# A nanobody interface with archaeal RNase P component 2

Target, archaeal RNase P component 2: MKKIKRHRYIYFEVSYVEDSLFCTHPELIQTIQKQTYKLYSKSTKELGLWVIYFDGTIGILKCYHKEKENVIKLLQSLTKIGIKTVIITTYKTSGTIQGISKKKLNYTH

Starting binder, a nanobody of 115 residues: QLQLVESGGGLVQAGGSMRLSCAASRNSSIPPMGWHRQAPGKQRELVAKIVDDRTLTADSVKGRFTISRDNTKNTVYLQMNSLKVEDTAVYYCAARDDDTLGYYWGQGTQVTVSS

Structure prediction before any mutation:
């Protein structure tokens, strides 16, 4: 009766060959869904996987605590989203969205 | 606090080669690191990035530039071959710190390719 599944939040970054062409939130979700099935024969629902935020380069997703390493490997395995060649960097994980969101991205150009 | 130190820039003739180095001052882990460049009056652009053993290279330099790393020295290299005048720019090393998620830039190193 009391099966409360804990979540982890993963901060990630998508880098592109060309700075002017970014993938969309739906393209990312579709790609993740296809890759989840390919690697694990599972749906993203079974991993508790949800993309909370994505602006084309910076993203935050959540997943079940136990699936953290599987989701990191999944993200790192993505080499294309749609027709765009990408590399995905995964960063700090957290048990709350506030643990990640308290850290500001500092782009000093 | 992550600090990045670039070296290896200078003057080179077109068709020549040059290797840039970027040493990271932090030893706890090797962060994702990359090279960007900025020519006068132009926007800074990604040249190459390395994340663990995965690499991404801009189409404009693919086949001529190679990014690599030496994990024992926390150092990333950019090998630049078949240099062209249009490769003239200030080259910046960049990395995102895994702990703070802050994005850090080196001071830049000038690469000048003469015809």
């Amino acid at each position: 009766m009391k099966k409360i599944k804990r979540h982890r939040y993963i901060y990630f970054e998508v880098s592109y060959v060309e700075d002017s062409l970014f993938c969309t939130h739906p393209e990312l979700i579709q790609t993740i869904q296809k890759q989840t099935y390919k690697l694990y024969s599972k749906s993203t629902k079974e991993l508790g996987l949800w993309v909370i935020y994505f602006d084309g380069t910076i993203g935050i997703l959540k997943c079940y605590h136990k699936e953290k390493e599987n989701v990191i490997k999944l993200l790192q395995s993505l080499t294309k989203i749609g027709i765009k060649t990408v590399i995905i960097t995964t960063y700090k994980t957290s048990g709350t969205i506030q643990g990640i969101s308290k850290k500001k991205l500092n782009y000093t150009h | 606090q992550l600090q990045l130190v670039e070296s290896g820039g200078g003057l080179v003739q077109a068709g020549g080669s040059m290797r840039l180095s970027c040493a990271a001052s932090r030893n706890s882990s090797i962060p994702p690191m990359g090279w960007h460049r900025q020519a006068p009056g132009k926007q800074r652009e990604l040249v190459a990035k390395i994340v663990d053993d995965r690499t991404l290279t801009a189409d404009s330099v693919k086949g001529r530039f190679t990014i690599s790393r030496d994990n024992t020295k926390n150092t990333v290299y950019l090998q630049m071959n078949s240099l062209k005048v249009e490769d003239t720019a200030v080259y910046y090393c960049a990395a995102r710190d895994d702990d703070t998620l802050g994005y850090y830039w080196g001071q830049g190193t000038q690469v000048t390719v003469s015809s």

The site lay mainly on the target's strands, around Y11 to Y16 and T85 to K92, bordered by V17 and Y107 in loops and Q76 in a helix. Initially, the binder's CDR2 lay around target S15 and I87, CDR1 touched target T89, and CDR3 met target Y11, Y91 and Y107. Residues are numbered sequentially along each chain, without an antibody numbering scheme.

Every structure and binding outcome was computed, and none was measured. Each round applied one or more swaps to the baseline, the best design up to that point.

## CDR2 and the strand surface

In round 1, introducing L56->K/D99->E was predicted to lower binding sharply. Binder L56 had rested against target S15, Y16, V17 and I87, while binder D99 only grazed target K92. The variant could not be placed reliably. A charged lysine probably suited the largely nonpolar patch poorly, although the swaps were not tested separately.

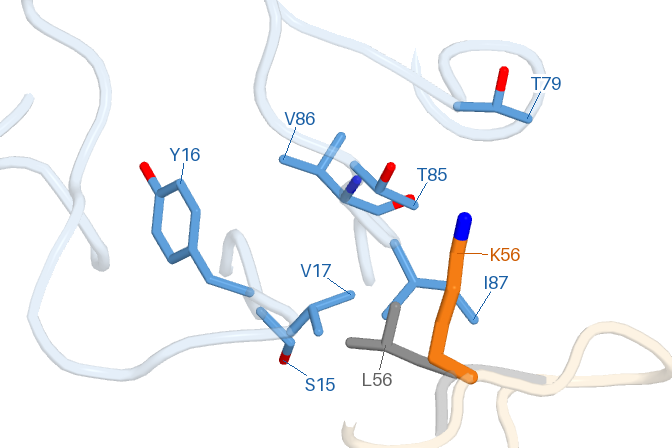
L56->K is laid onto the earlier design's pose near target S15, Y16, V17 and I87, with the old side chain gray, the new one orange and target residues blue. In every panel, a dashed line is a polar contact in that particular model; some don't hold up in repeat predictions, and the text doesn't count them.

With R54->L/G102->Q in round 2, the binder appeared in the model to bind far less tightly, and its position became uncertain. Binder R54 had hydrogen bonded to the backbone of target Q76 and I88, whereas binder G102 had no steady partner. A leucine side chain cannot donate such bonds, which may explain the decline.

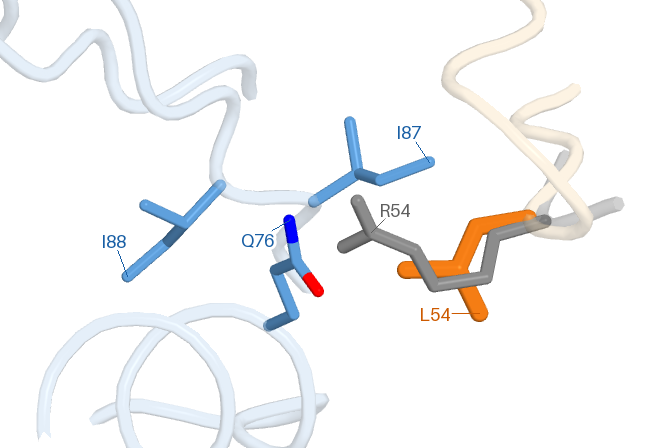
R54->L is laid onto the earlier design's pose beside target Q76, I87 and I88.

Round 3's T55->A likely made a far looser binder, according to the prediction. Binder T55 had only brushed target I87, and the variant had no dependable pose. So marginal a contact did not explain so large an effect.

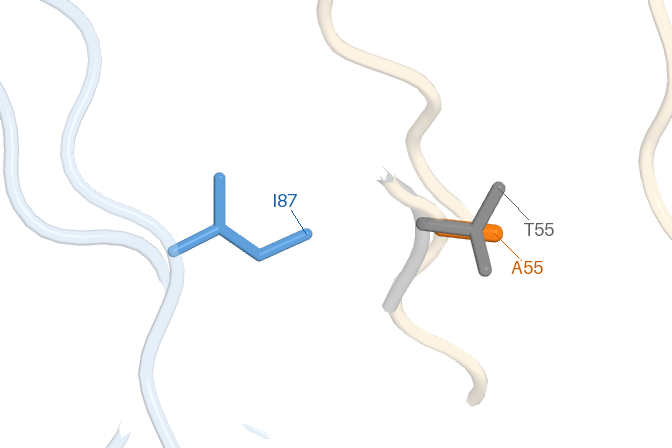
T55->A is shown beside target I87.

## CDR3 and CDR1 around target Y91

In round 4, the R96->M/T100->S variant was set against the baseline, and its predicted binding was far inferior. Binder R96 had formed a salt bridge with target E13 and leaned on target Y91 and Y107, while binder T100 scarcely reached target K103. No reliable pose emerged. Methionine is long but uncharged, so loss of the salt bridge was a plausible cause, though not an isolated one.

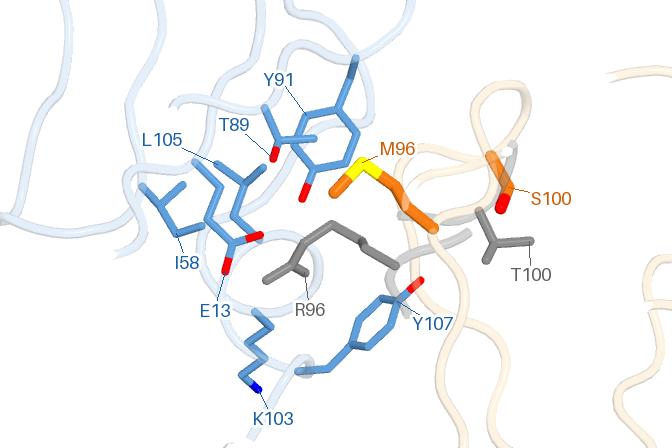
R96->M/T100->S is shown with target E13, Y91, K103 and Y107.

Introducing P32->S/G102->P/Y103->E in round 5 was predicted to raise binding, and this variant replaced the starting design as the baseline. Binder P32 had packed against target T89, but serine only skimmed target T89 and Y91. Binder position 102 still lacked a steady partner, and position 103 exchanged packing on target Y107 for a negative charge close to the like charge of target E13.

Elsewhere, binder P31, V51 and R96 gained packing against target Y91, T89 and E13, respectively, while binder W105 lost its contacts with target T108 and H109. The new packing may have outweighed the apparent costs, but no single swap could be credited.

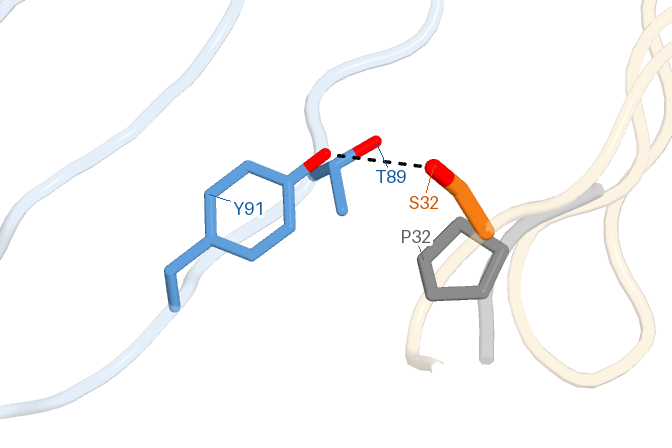
P32->S is shown beside target T89 and Y91.

With D98->L in round 6, the modelled binder appeared to hold the target far less tightly. Binder D98 had lain against target K92, and the variant could not be positioned with confidence. Leucine is similar in shape to aspartate, suggesting that charge or polarity mattered beside this lysine.

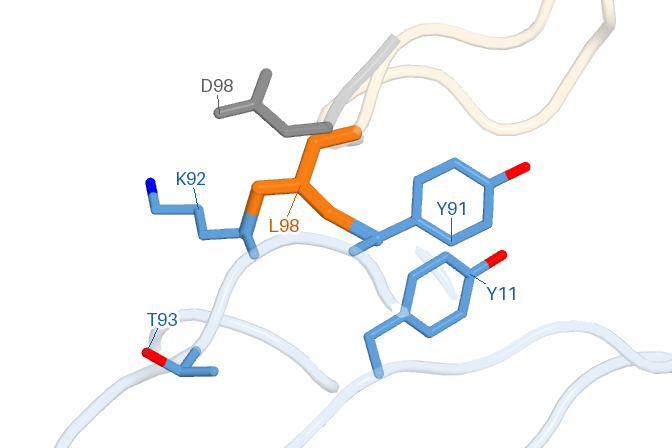
D98->L is shown with target Y11, Y91, K92 and T93.

Round 7's P31->I was predicted to make a much looser binder. Binder P31 had packed against target Y91. Isoleucine kept that contact and reached target T89, and binder R96 gained a hydrogen bond to target Y91. These additions did not explain the decline, which might instead have reflected the loss of proline's restraint on the CDR1 backbone.

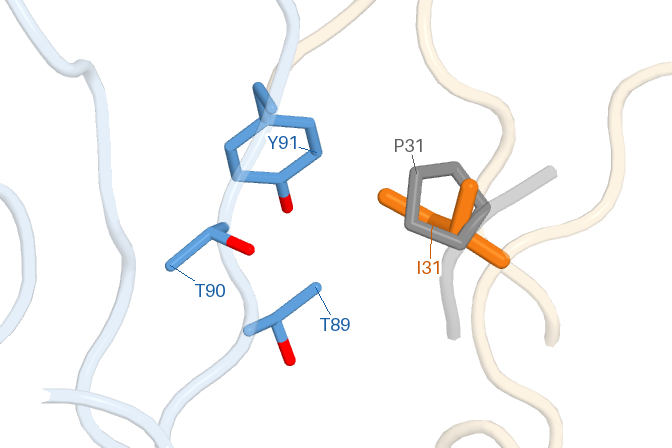
P31->I is shown against target T89, T90 and Y91.

## CDR2 and CDR1 along target I87 and T89

In round 8, the K49->Q variant was compared with the baseline, and its computed binding was far inferior. Binder K49 had made a salt bridge with target E13 and a hydrogen bond to target S15. With glutamine, no trustworthy pose remained. Because glutamine can hydrogen bond but is neutral and shorter, this lone swap pointed to a need for lysine's charge or reach.

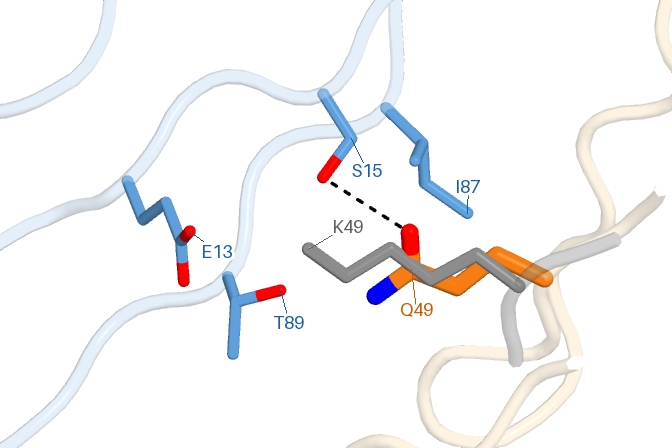
K49->Q is shown with target E13, S15, I87 and T89.

Introducing S32->A/V51->A in round 9 raised predicted binding, and both swaps entered the baseline. Binder A32 settled against target T89, which serine had only skimmed. Binder A51 kept valine's contact with target I87 but gave up target T89, and binder L101 lost contact with target K103. Small nonpolar side chains may have fitted this strand more comfortably, although their separate contributions were unresolved.

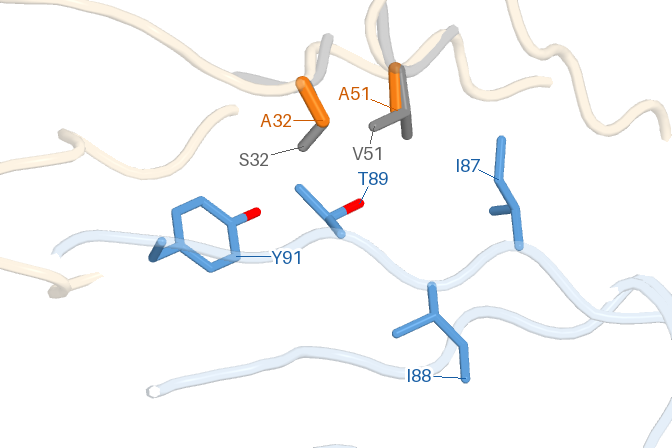
S32->A/V51->A is shown along target I87, I88, T89 and Y91.

With P31->M/T55->I in round 10, the binder appeared to bind much less tightly in the prediction. Methionine still met target Y91, and isoleucine, like threonine, only grazed target I87. However, binder A32 and A51 lost their packing on target T89 and I87, even as binder L101 regained target K103. The larger side chains may have disturbed the seating of the alanines.

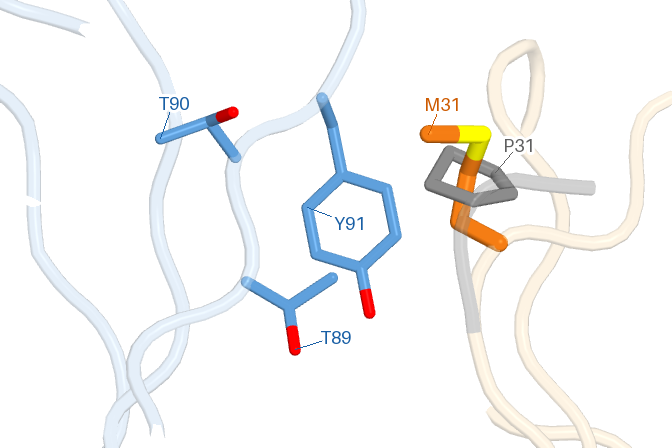
P31->M is shown beside target T89, T90 and Y91.

Round 11's A32->G/L56->F likely made a looser binder than the baseline, as modelled. Glycine, lacking alanine's methyl group, scarcely touched target T89. Binder L56 had covered target S15, Y16, V17, T85 and I87, of which phenylalanine retained only V17 and I87. Binder R54 also lost packing on target I87, while binder A51 reached target T89 and binder D52 hydrogen bonded to target Q76. Poorer fit at either swapped position could have outweighed those gains.

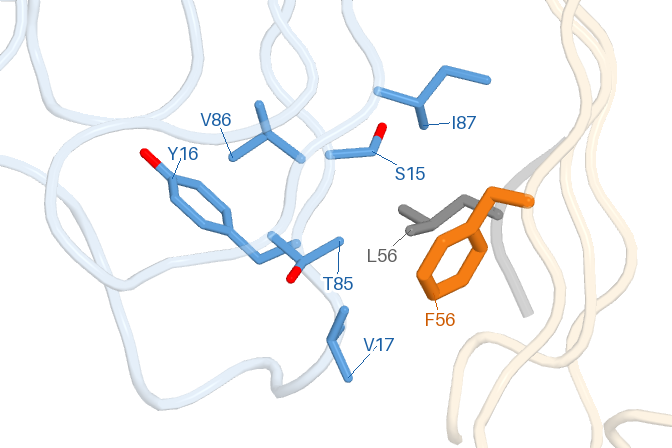
L56->F is shown with target S15, Y16, V17, T85 and I87.

## The loops facing target Y91, K92 and Y107

In round 12, the P102->G variant was set against the baseline, and its predicted binding was superior, so the restored glycine was carried forward. Neither residue contacted the target steadily. Nearby, however, binder D98 gained packing on target Y91, binder D99 formed a backbone hydrogen bond to target K92, and binder L101 packed against that same lysine. Glycine's backbone freedom probably let CDR3 settle closer. The result also suggested that round 5 had improved in spite of its proline.

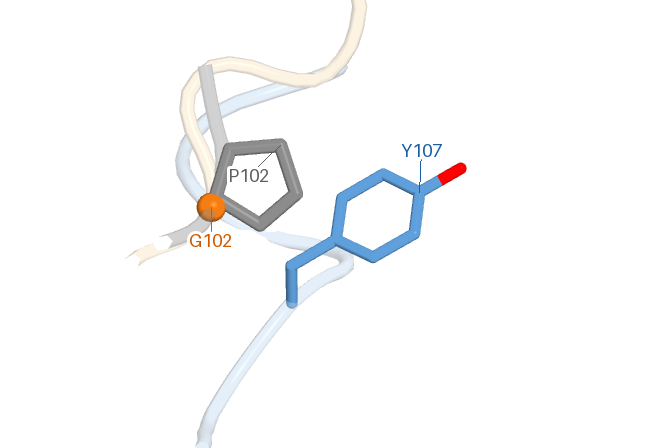
P102->G is shown with target Y107.

Introducing P31->E in round 13 was expected to lower binding. Glutamate preserved the contact with target Y91 and added a salt bridge to target K92, but binder D99 and L101 lost their contacts with that lysine. The new charge pair apparently did not repay the loss of proline and the disturbance to CDR3.

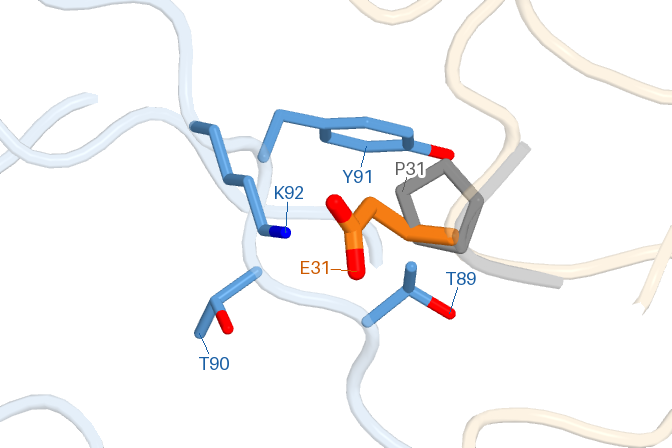
P31->E is shown with target T89, T90, Y91 and K92.

With P31->F in round 14, the modelled binder appeared to bind far less tightly. The ring extended beyond target Y91 to T89 and T90, and binder R96 gained a hydrogen bond to target Y91. Meanwhile, binder L56 lost target T85, and binder D99 and L101 again lost target K92. Broader contact in CDR1 seemed to come at the expense of the other loops.

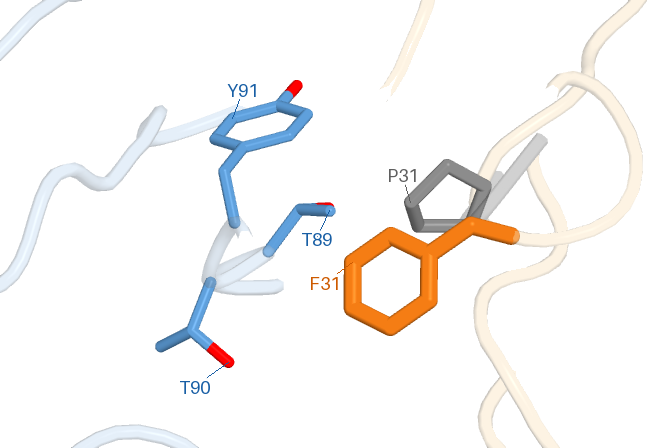
P31->F is shown against target T89, T90 and Y91.

Round 15's A58->G/G102->Q/E103->S was predicted to make the binder neither tighter nor looser, and the baseline was retained. Binder position 58 grazed target V17 before and after, and binder Q102 gained packing on target Y107. Binder S103 brushed target T108 and removed the like charge near target E13, yet the combination brought no net benefit. Tolerance of G102->Q here pointed toward R54->L as the trouble in round 2, although the backgrounds differed.

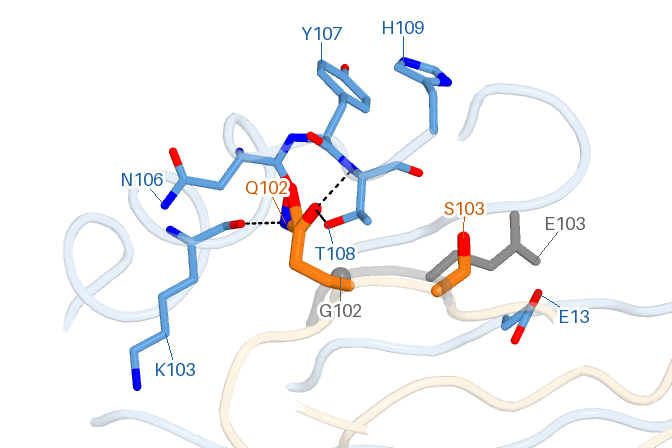
G102->Q/E103->S is shown with target E13, Y107 and T108.

In round 16, the S29->D/P31->I/D98->I variant was weighed against the baseline, and its computed binding was far inferior, with no reliable pose. Binder S29 had lacked a steady contact, and binder P31 had rested on target Y91. Binder D98 had packed against target Y91 and K92 and hydrogen bonded to the latter's backbone, which an isoleucine side chain cannot do. Rounds 6 and 7 made both isoleucines plausible causes.

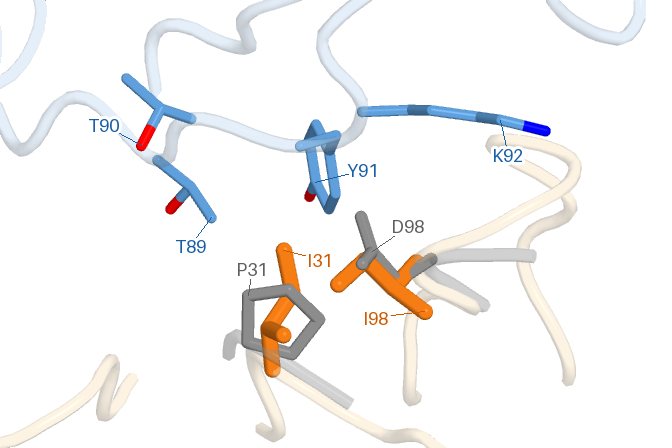
P31->I/D98->I is shown along target T89, T90, Y91 and K92.

Introducing T100->V in round 17 lowered predicted binding. Both residues packed against target Y107, but binder D99 exchanged its backbone hydrogen bond to target K92 for a salt bridge, and binder L101 lost target K92 while gaining target K103. Valine has a methyl in place of threonine's hydroxyl, so that hydroxyl may have helped to arrange CDR3.

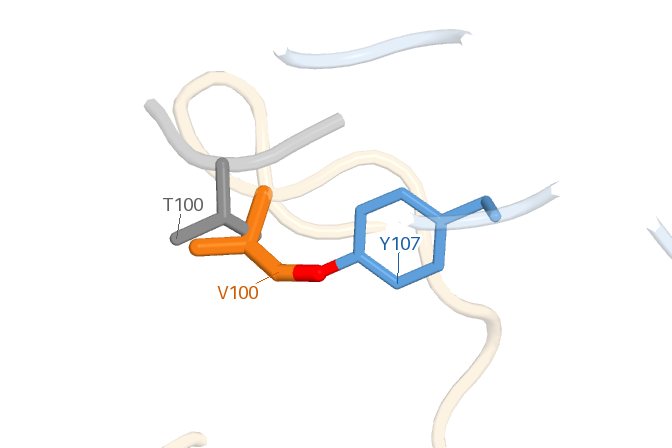
T100->V is shown beside target Y107.

With P31->L in round 18, the binder appeared far less tightly bound in the model. Leucine maintained the contact with target Y91, but binder L56 lost target T85, and binder D99 and L101 lost target K92. Every replacement for binder P31 had fared worse, whether aliphatic, aromatic or charged, which suggested that proline's compact shape or backbone constraint was what mattered.

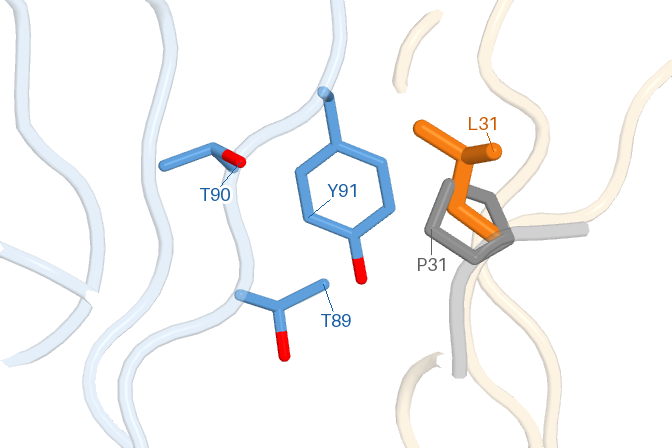
P31->L is shown beside target T89, T90 and Y91.

## The whole interface

The best design overall came from round 12 and differed from the start by P32->A/V51->A/Y103->E. Its predicted binding was far better than that of the starting design, and its interface was modelled with confidence.

Final binder: QLQLVESGGGLVQAGGSMRLSCAASRNSSIPAMGWHRQAPGKQRELVAKIADDRTLTADSVKGRFTISRDNTKNTVYLQMNSLKVEDTAVYYCAARDDDTLGEYWGQGTQVTVSS

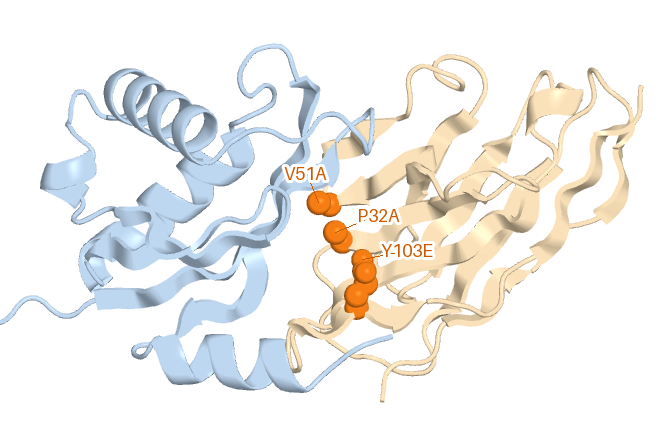
The final complex is shown with the target pale blue, the binder pale orange and the side chains that differ from the start as orange spheres.

The predictions favored positive side chains at binder K49 and R96, both paired with target E13, with the cleaner evidence for K49. In CDR2 they also favored R54 for hydrogen bonds to the target backbone and aliphatic L56 for the patch around target V17 and I87, although both were tested only in combined swaps. Binder T55 was preferred for reasons its contacts did not reveal.

Along target I87 to Y91, the predictions favored compact binder residues: proline at 31 and, taken together, alanines at 32 and 51. In CDR3 they favored acidic D98 beside target K92, polar T100 beside target Y107, and glycine over proline at 102, with binder L101 lying against target Y11, Y91, K92 and I100. Binder E103 was carried along without evidence that its charge helped.

The changes to avoid, by these predictions, were replacing binder P31, neutralizing the partners of target E13, putting charge or a bulky ring at binder position 56, and making binder R54, D98 or T100 nonpolar. Added contact at one position was a poor guide to predicted binding unless the neighboring loops also kept their fit.